Mutations in a nanobody against a phage head-tail adapter protein

The target is a phage head-tail adapter protein, possibly a single domain of it, with the sequence: MQTYNDGVLELYEDVSKRNSFGAKENEANLQYICKLNYAEMSQRQKDLEFAEQQGFSLSLKAKTPNCKLIKRRKKFKAFLEDGIYDVSYYDVTAENIFFYLEYIRARE

The starting nanobody, numbered sequentially along its chain, is: QVQLQESGGGLVQAGGSLRLSCAASGTISSINRMGWYRQAPGKQREWVAGIFRDGRAYYADFVKGRFTISRDNAKNTVFLQMNSLKPEDTAVYYCNRIRGGGRRASGPWGKGTQVTVSS

Backbone model:
Amino acid sequence: MQTYNDGVLELYEDVSKRNSFGAKENEANLQYICKLNYAEMSQRQKDLEFAEQQGFSLSLKAKTPNCKLIKRRKKFKAFLEDGIYDVSYYDVTAENIFFYLEYIRARE
Amino acid sequence: QVQLQESGGGLVQAGGSLRLSCAASGTISSINRMGWYRQAPGKQREWVAGIFRDGRAYYADFVKGRFTISRDNAKNTVFLQMNSLKPEDTAVYYCNRIRGGGRRASGPWGKGTQVTVSS
């Protein structure tokens, strides 16, 4: 039985422009996608090694139900109760999405 | 199950400082988030600060830069440095694991450590 009892995340697409050096040129431009219940997953050593290889710091690994609204979209931010996270990586299965989140800052 | 023991509380005058410690009976490097909570007489327990495994910290609004949470994974200890203490900071302080949206404690509570701030 799948459970998603650790909270709710609000998923946004990040459509902000970046310059040739990868830095954002302007304030963030976020488009709301959906709201998903999630379960916090254990961070395994392989997850931490993968994050290090990819150049991000894994703050939270979250499992949600699958959501077809993310299809063909590329960059996301997730808003949780405690703050705003980058979605540094995600993996989609038939039943679930596993989000690899990096904490940015508190909301507001 | 990791057991947590708080220490470092005491009596201090307003404007003073204290450093709280939370010693774990086991390895905390595998625990994603740790946090501090407090409970004043007649009030509900409230979250004070949290810290991720990688050292990123976040705080309740009432902290206003006065407290700093830190963790030493090698020593299995979490700290709360409290500066510019006010009488309203008087409470029993607890540490715990955090699960979910960043504030919910997920483990059993310890005895806590009393902090008393006098005018």

Every structure and every effect on binding described here is computed rather than measured.

1. Consider G101A in the binder's CDR3, which is predicted to leave binding about the same. The glycine's backbone hydrogen-bonds to target D6, Y38 and D82. Alanine keeps only the D6 bond but rests against target E81, while binder G102 and R103 pick up contacts with target E81 and D82, respectively. The gains and losses seem to balance, and the starting design remains the incumbent.

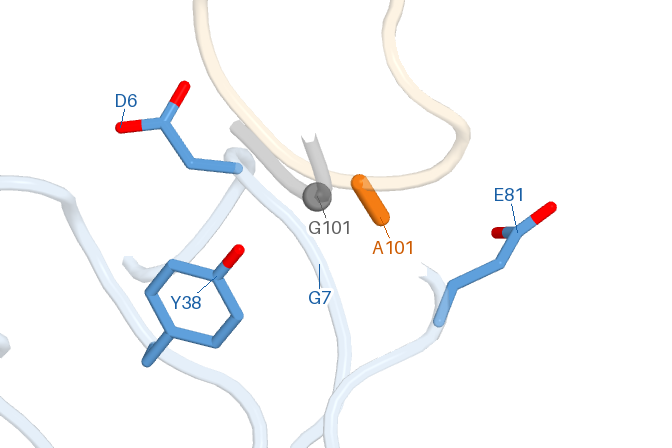
G101A is shown near target D6, Y38 and E81, with the old side chain gray, the new one orange and target residues blue. Dashes in these pictures mark polar contacts in a single prediction; the text follows the consensus of the predictions, so the two can differ.

2. Should G100Y be adopted in CDR3, the target is expected to be held more weakly. G100 hydrogen-bonds through its backbone to target Y38 and E40, whereas the tyrosine mutant finds no reliable docking position. A side chain may obstruct the close approach those bonds need, so glycine stays.

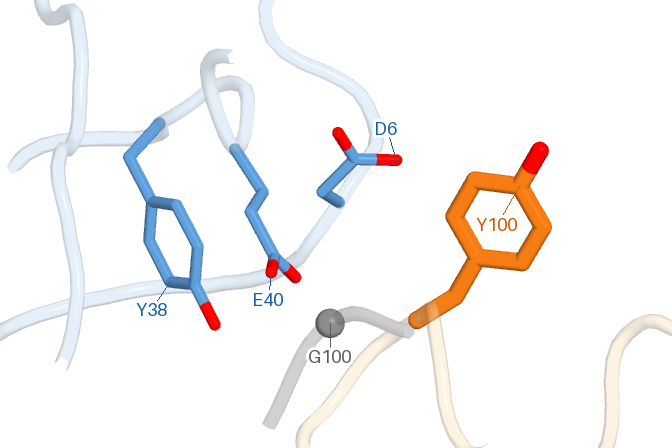
G100Y is shown with target D6, Y38 and E40.

3. The G100S mutant is dropped, with weaker predicted binding. Serine is small and polar, yet the backbone bonds to target Y38 and E40 again give way to an uncertain pose. This suggests that the site has little room for any side chain, or needs a backbone shape that glycine adopts most easily.

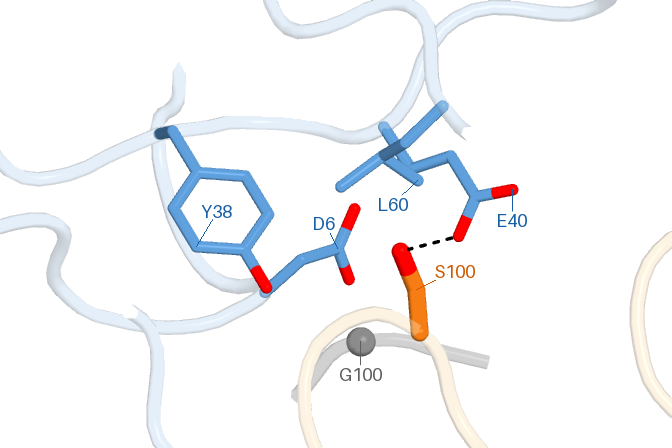
G100S is shown with target D6, Y38, E40 and L60.

4. If the binder is given R99K in CDR3, it is predicted to bind better. Arginine lies against target D6, forms a salt bridge with it and hydrogen-bonds to the backbone of target E40. Lysine retains both D6 interactions and gives up the E40 bond. Its slimmer tip may fit more easily, though the contacts alone do not explain the gain. This mutant becomes the incumbent.

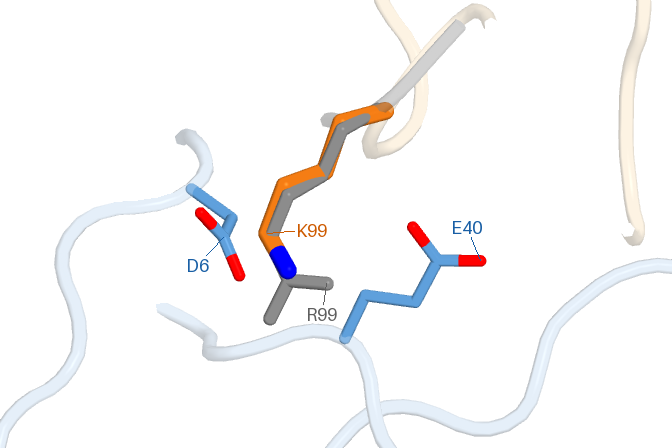
R99K is shown with target D6 and E40.

5. Consider F52N in CDR2, which worsens modelled binding. The phenylalanine ring sits against target S59, Y85 and Y103, where asparagine makes no lasting contact. Binder R56 also trades its bond to the backbone of target Y103 for packing against that residue, and binder R103 settles against target E81. These shifts apparently cannot replace a ring covering an aromatic patch, and F52 is retained.

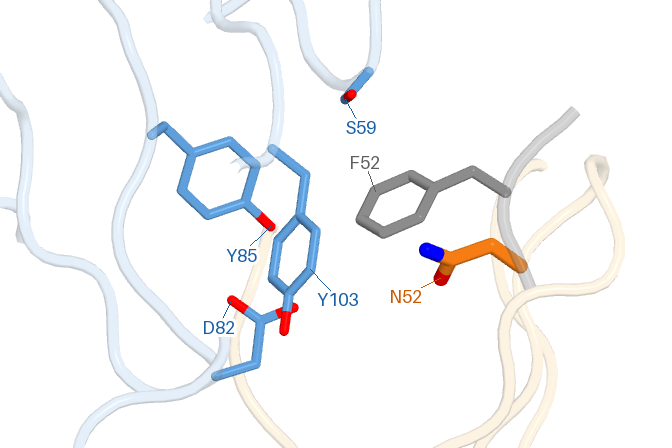
F52N is shown with target S59, D82, Y85 and Y103.

6. Should R33G be adopted in CDR1, the predicted hold on the target is far weaker. In the incumbent, R33 forms a salt bridge with target D82 and a hydrogen bond to target Y85. Glycine has no side chain to make either, and the mutant cannot be placed with confidence. The arginine, which looks like an anchor, stays.

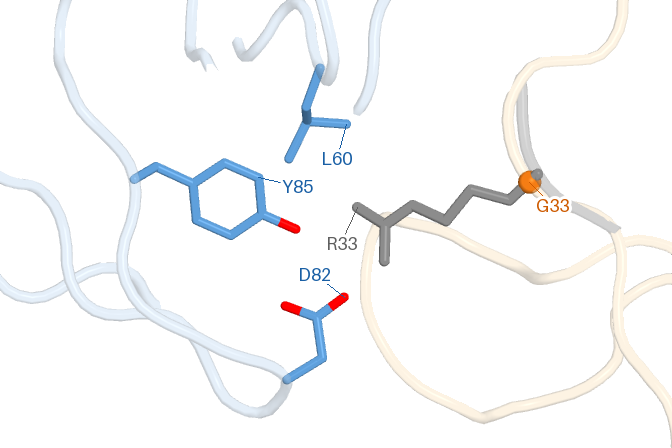
R33G is laid onto the earlier design's pose, with target L60, D82 and Y85.

7. The K99N mutant is set aside, as it is computed to bind worse. Lysine lies along target D6 and pairs with its negative charge, while asparagine only grazes target D6 and E40. Being both shorter and neutral, it could be lacking reach, charge or both.

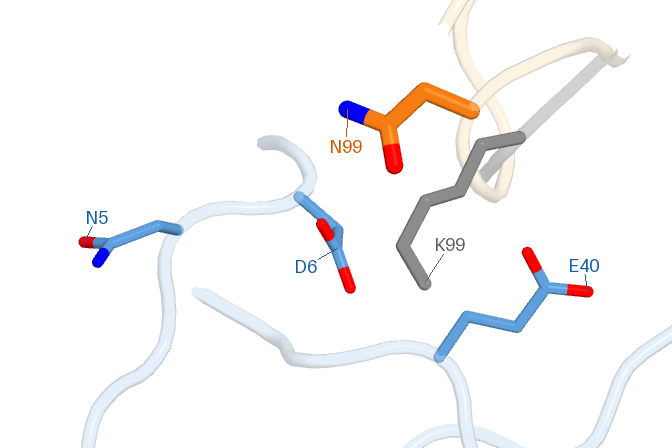
K99N is shown with target N5, D6 and E40.

8. If the binder is given K99M, the prediction is for weaker binding. Methionine is a long, flexible stand-in for lysine without the charge. It loses the salt bridge to target D6 and makes only glancing contact with target D6 and E40. Length alone therefore seems insufficient beside these acidic residues, and K99 remains.

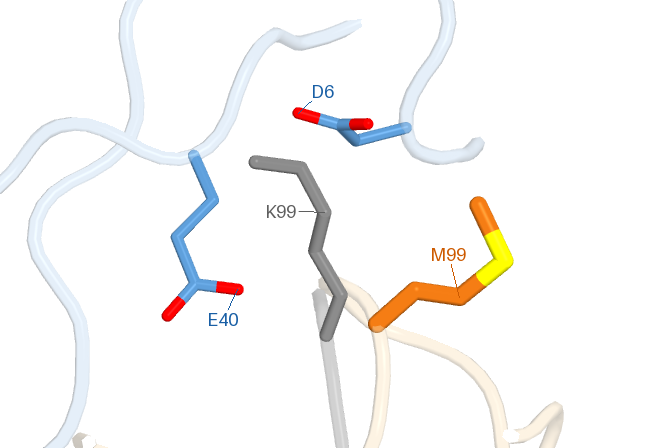
K99M is shown with target D6 and E40.

9. Consider R33F, which makes predicted binding much worse. Phenylalanine can reproduce neither arginine's salt bridge to target D82 nor its hydrogen bond to target Y85, and no dependable pose emerges. Since a bulky ring fares as poorly as glycine, the position probably needs arginine's charge and hydrogen bonding more than its volume. The incumbent stands.

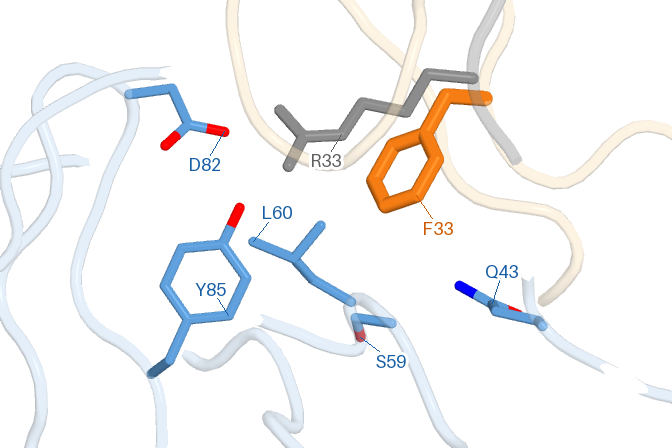
R33F is shown with target Q43, S59, L60, D82 and Y85.

10. Should N32S be adopted in CDR1, the target is expected to be held about as tightly. Asparagine hydrogen-bonds to target E40, Q43 and the backbone of S59, and also leans on Q43. Serine keeps just the E40 bond, so the other contacts appear to add little in asparagine's geometry. With no clear gain, the incumbent is unchanged.

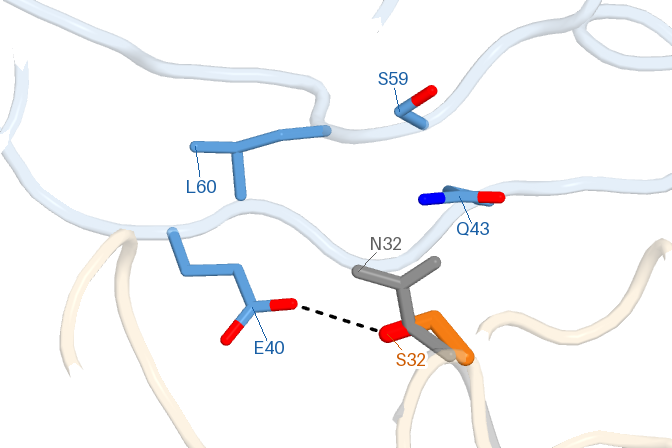
N32S is shown with target E40, Q43, S59 and L60.

11. The R53S mutant, altered in CDR2, is dropped for far weaker predicted binding. Arginine both lies against target Q43 and hydrogen-bonds to it, whereas the serine mutant has no well-defined pose. Serine is probably too short to reach that surface, although this mutation cannot separate the value of length from that of charge.

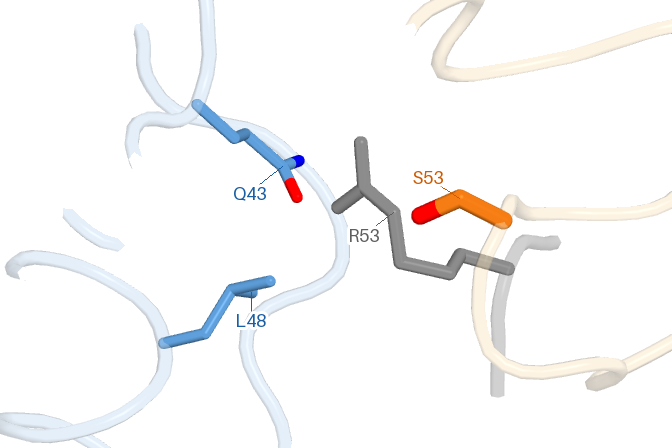
R53S is shown with target Q43 and L48.

12. If the binder is given Y58N in CDR2, modelled binding improves. Tyrosine simply rests against target D82 and Y103. Asparagine keeps the Y103 contact and hydrogen-bonds to both the side chain and the backbone of D82, while binder R103 comes to lie against target E81. A compact amide seems to suit the aspartate better than a ring does. The new incumbent carries R99K and Y58N.

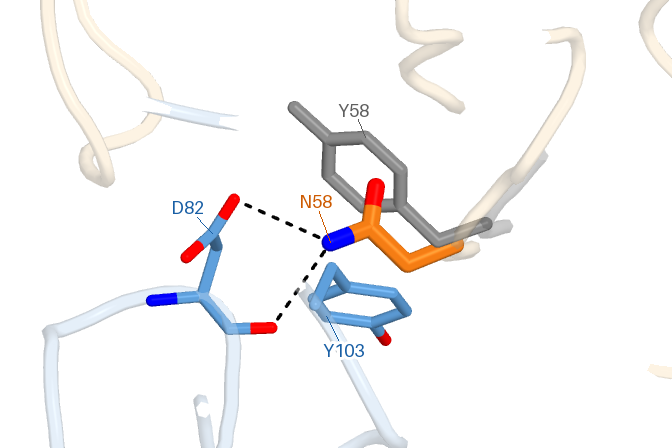
Y58N is shown with target D82 and Y103.

13. Consider K99S, which weakens predicted binding. In this incumbent, lysine lies against target D6, though without a steady salt bridge. Serine loses that contact and merely brushes target E40. Taken with asparagine and methionine, this suggests that the position needs reach and positive charge together, so lysine is kept.

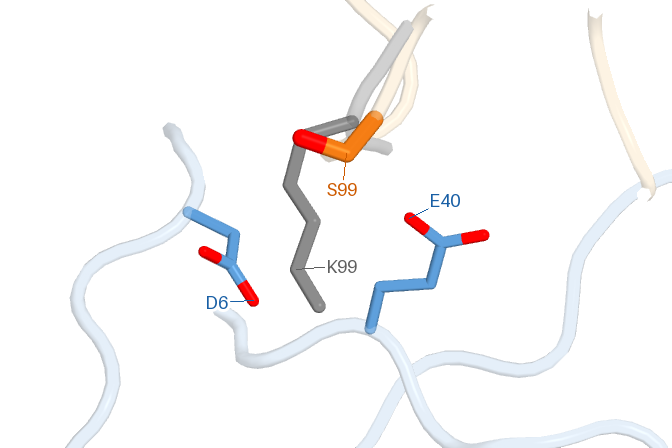
K99S is shown with target D6 and E40.

14. Should N32Q be adopted, the target is predicted to be held more tightly. Asparagine hydrogen-bonds to target E40, Q43 and the backbone of S59. Glutamine, a methylene longer, keeps the Q43 bond, reaches the backbone of target L58 and packs against S59. Elsewhere, binder R53 trades its bond with target Q43 for packing against target L48, binder K99 regains its salt bridge to target D6, and binder N58 loses its bond to the target D82 side chain. The backbone bond to target Y38 passes from binder G101 to G100. The benefit may lie in this wider resettling as much as in glutamine's reach. N32Q joins R99K and Y58N in the incumbent.

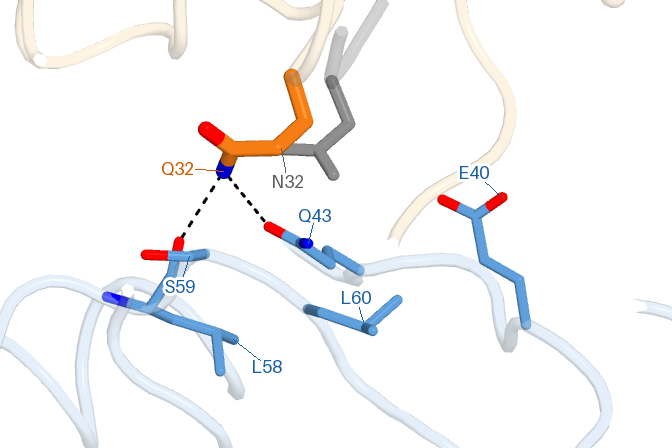
N32Q is shown with target E40, Q43, L58, S59 and L60.

15. The G100W mutant is dropped, with much poorer computed binding. In place of glycine's backbone bonds to target Y38 and E40, tryptophan packs against target S59, Y85 and Y103 and bonds to the S59 backbone. The nanobody shifts: its G101 and G102 find new bonds to target D82, but its Q32 loses hold of target Q43, L58 and S59. Tryptophan occupies the patch that binder F52 covers in the incumbent, so its contacts probably come at the cost of a better arrangement.

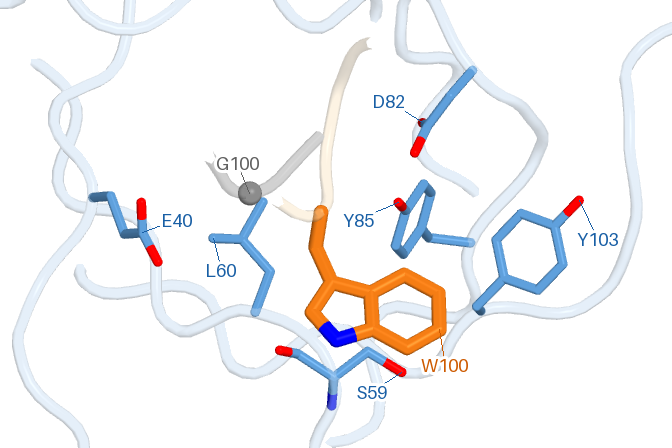
G100W is shown with target E40, S59, L60, D82, Y85 and Y103.

16. If the binder is given N58R, it is expected to bind far worse. Arginine preserves asparagine's bond to the target D82 backbone and its packing against target Y103, and adds a hydrogen bond to Y103 and contact with target A106. However, binder Q32, G100 and G101 lose bonds to target L58, Y38 and E81, respectively, although G101 gains one to Y38. The long side chain may disturb the wider fit, but the contacts only partly explain so large a loss. N58 stays.

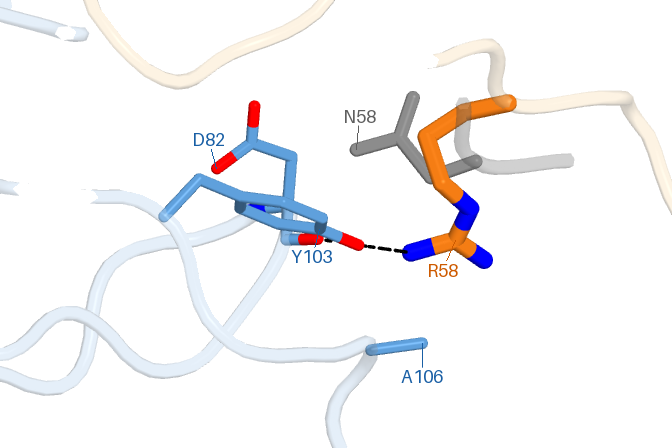
N58R is shown with target D82, Y103 and A106.

17. Consider R56L in CDR2, which sharply reduces predicted binding. Arginine lies along target E102 and Y103, forming a salt bridge with the former and a hydrogen bond to the backbone of the latter. Leucine offers only nonpolar surface, and the mutant's placement becomes uncertain. Packing alone seems inadequate on this strand, and R56 is retained.

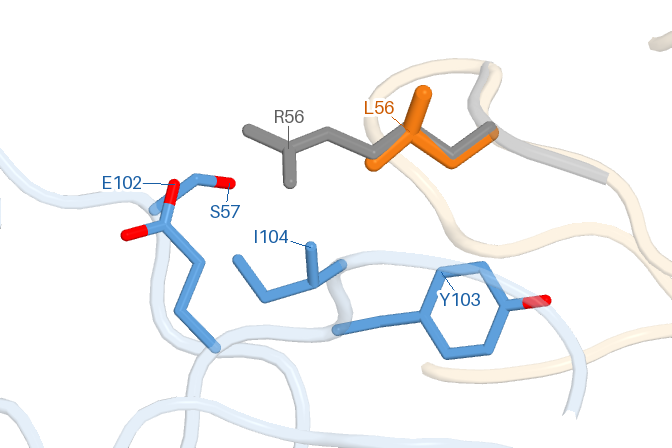
R56L is laid onto the earlier design's pose, with target S57, E102, Y103 and I104.

18. Should R56D be adopted, the modelled hold on the target is much weaker. Aspartate can make neither arginine's salt bridge to target E102 nor its bond to the target Y103 backbone, and no credible pose is found. Repulsion from E102 may contribute, but neutral leucine also fares very poorly, so losing the long, positive hydrogen-bond donor is the likelier common cause. The incumbent stands.

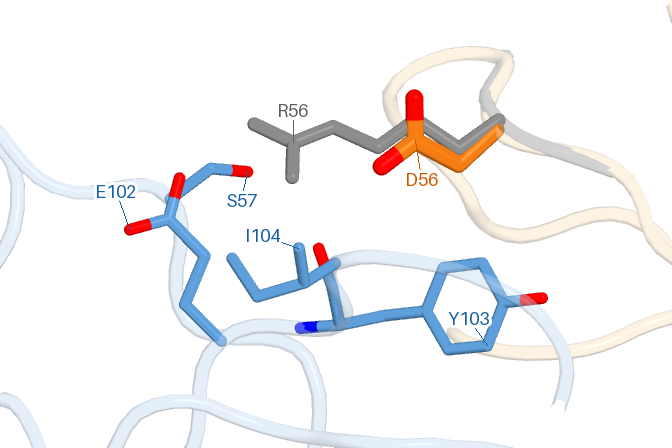
R56D is laid onto the earlier design's pose, with target S57, E102, Y103 and I104.

The best design overall carries N32Q, Y58N and R99K. It has a confidently modelled interface and is predicted to bind far better than the starting nanobody. Its sequence is: QVQLQESGGGLVQAGGSLRLSCAASGTISSIQRMGWYRQAPGKQREWVAGIFRDGRANYADFVKGRFTISRDNAKNTVFLQMNSLKPEDTAVYYCNRIKGGGRRASGPWGKGTQVTVSS

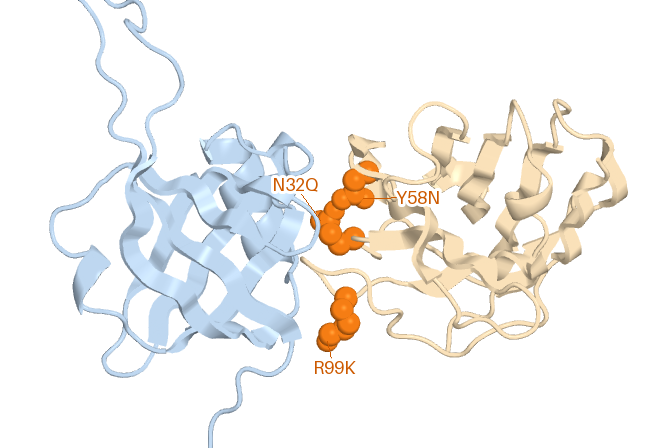
The whole final complex is shown with the target pale blue, the binder pale orange and the side chains that differ from the start as orange spheres.

The predictions favor a binder that meets this target's acidic residues with long, positive side chains at particular positions: R33 for target D82, R56 for target E102 and K99 for target D6. At binder position 99, lysine is preferred to arginine and to every neutral residue tried. Binder R53, which ends up against target L48, also appears to need more than serine offers. Binder D54 hydrogen-bonds to target S57, and binder R103 and R104 touch target E81 and the N5 and D6 backbone, but their importance is untested.

The predictions also favor an aromatic ring at binder position 52, over target S59, Y85 and Y103, and amides of suitable length nearby: glutamine at 32 for target Q43, L58 and S59, and asparagine at 58 for target D82 and Y103. Binder position 100 is best left as glycine, with its backbone bonded to target Y38 and E40, while 101 tolerates alanine. They argue against adding a side chain at 100, removing the charge at 33, 53, 56 or 99, replacing the ring at 52 with a small polar residue, or putting arginine at 58, even with an acidic target residue close by.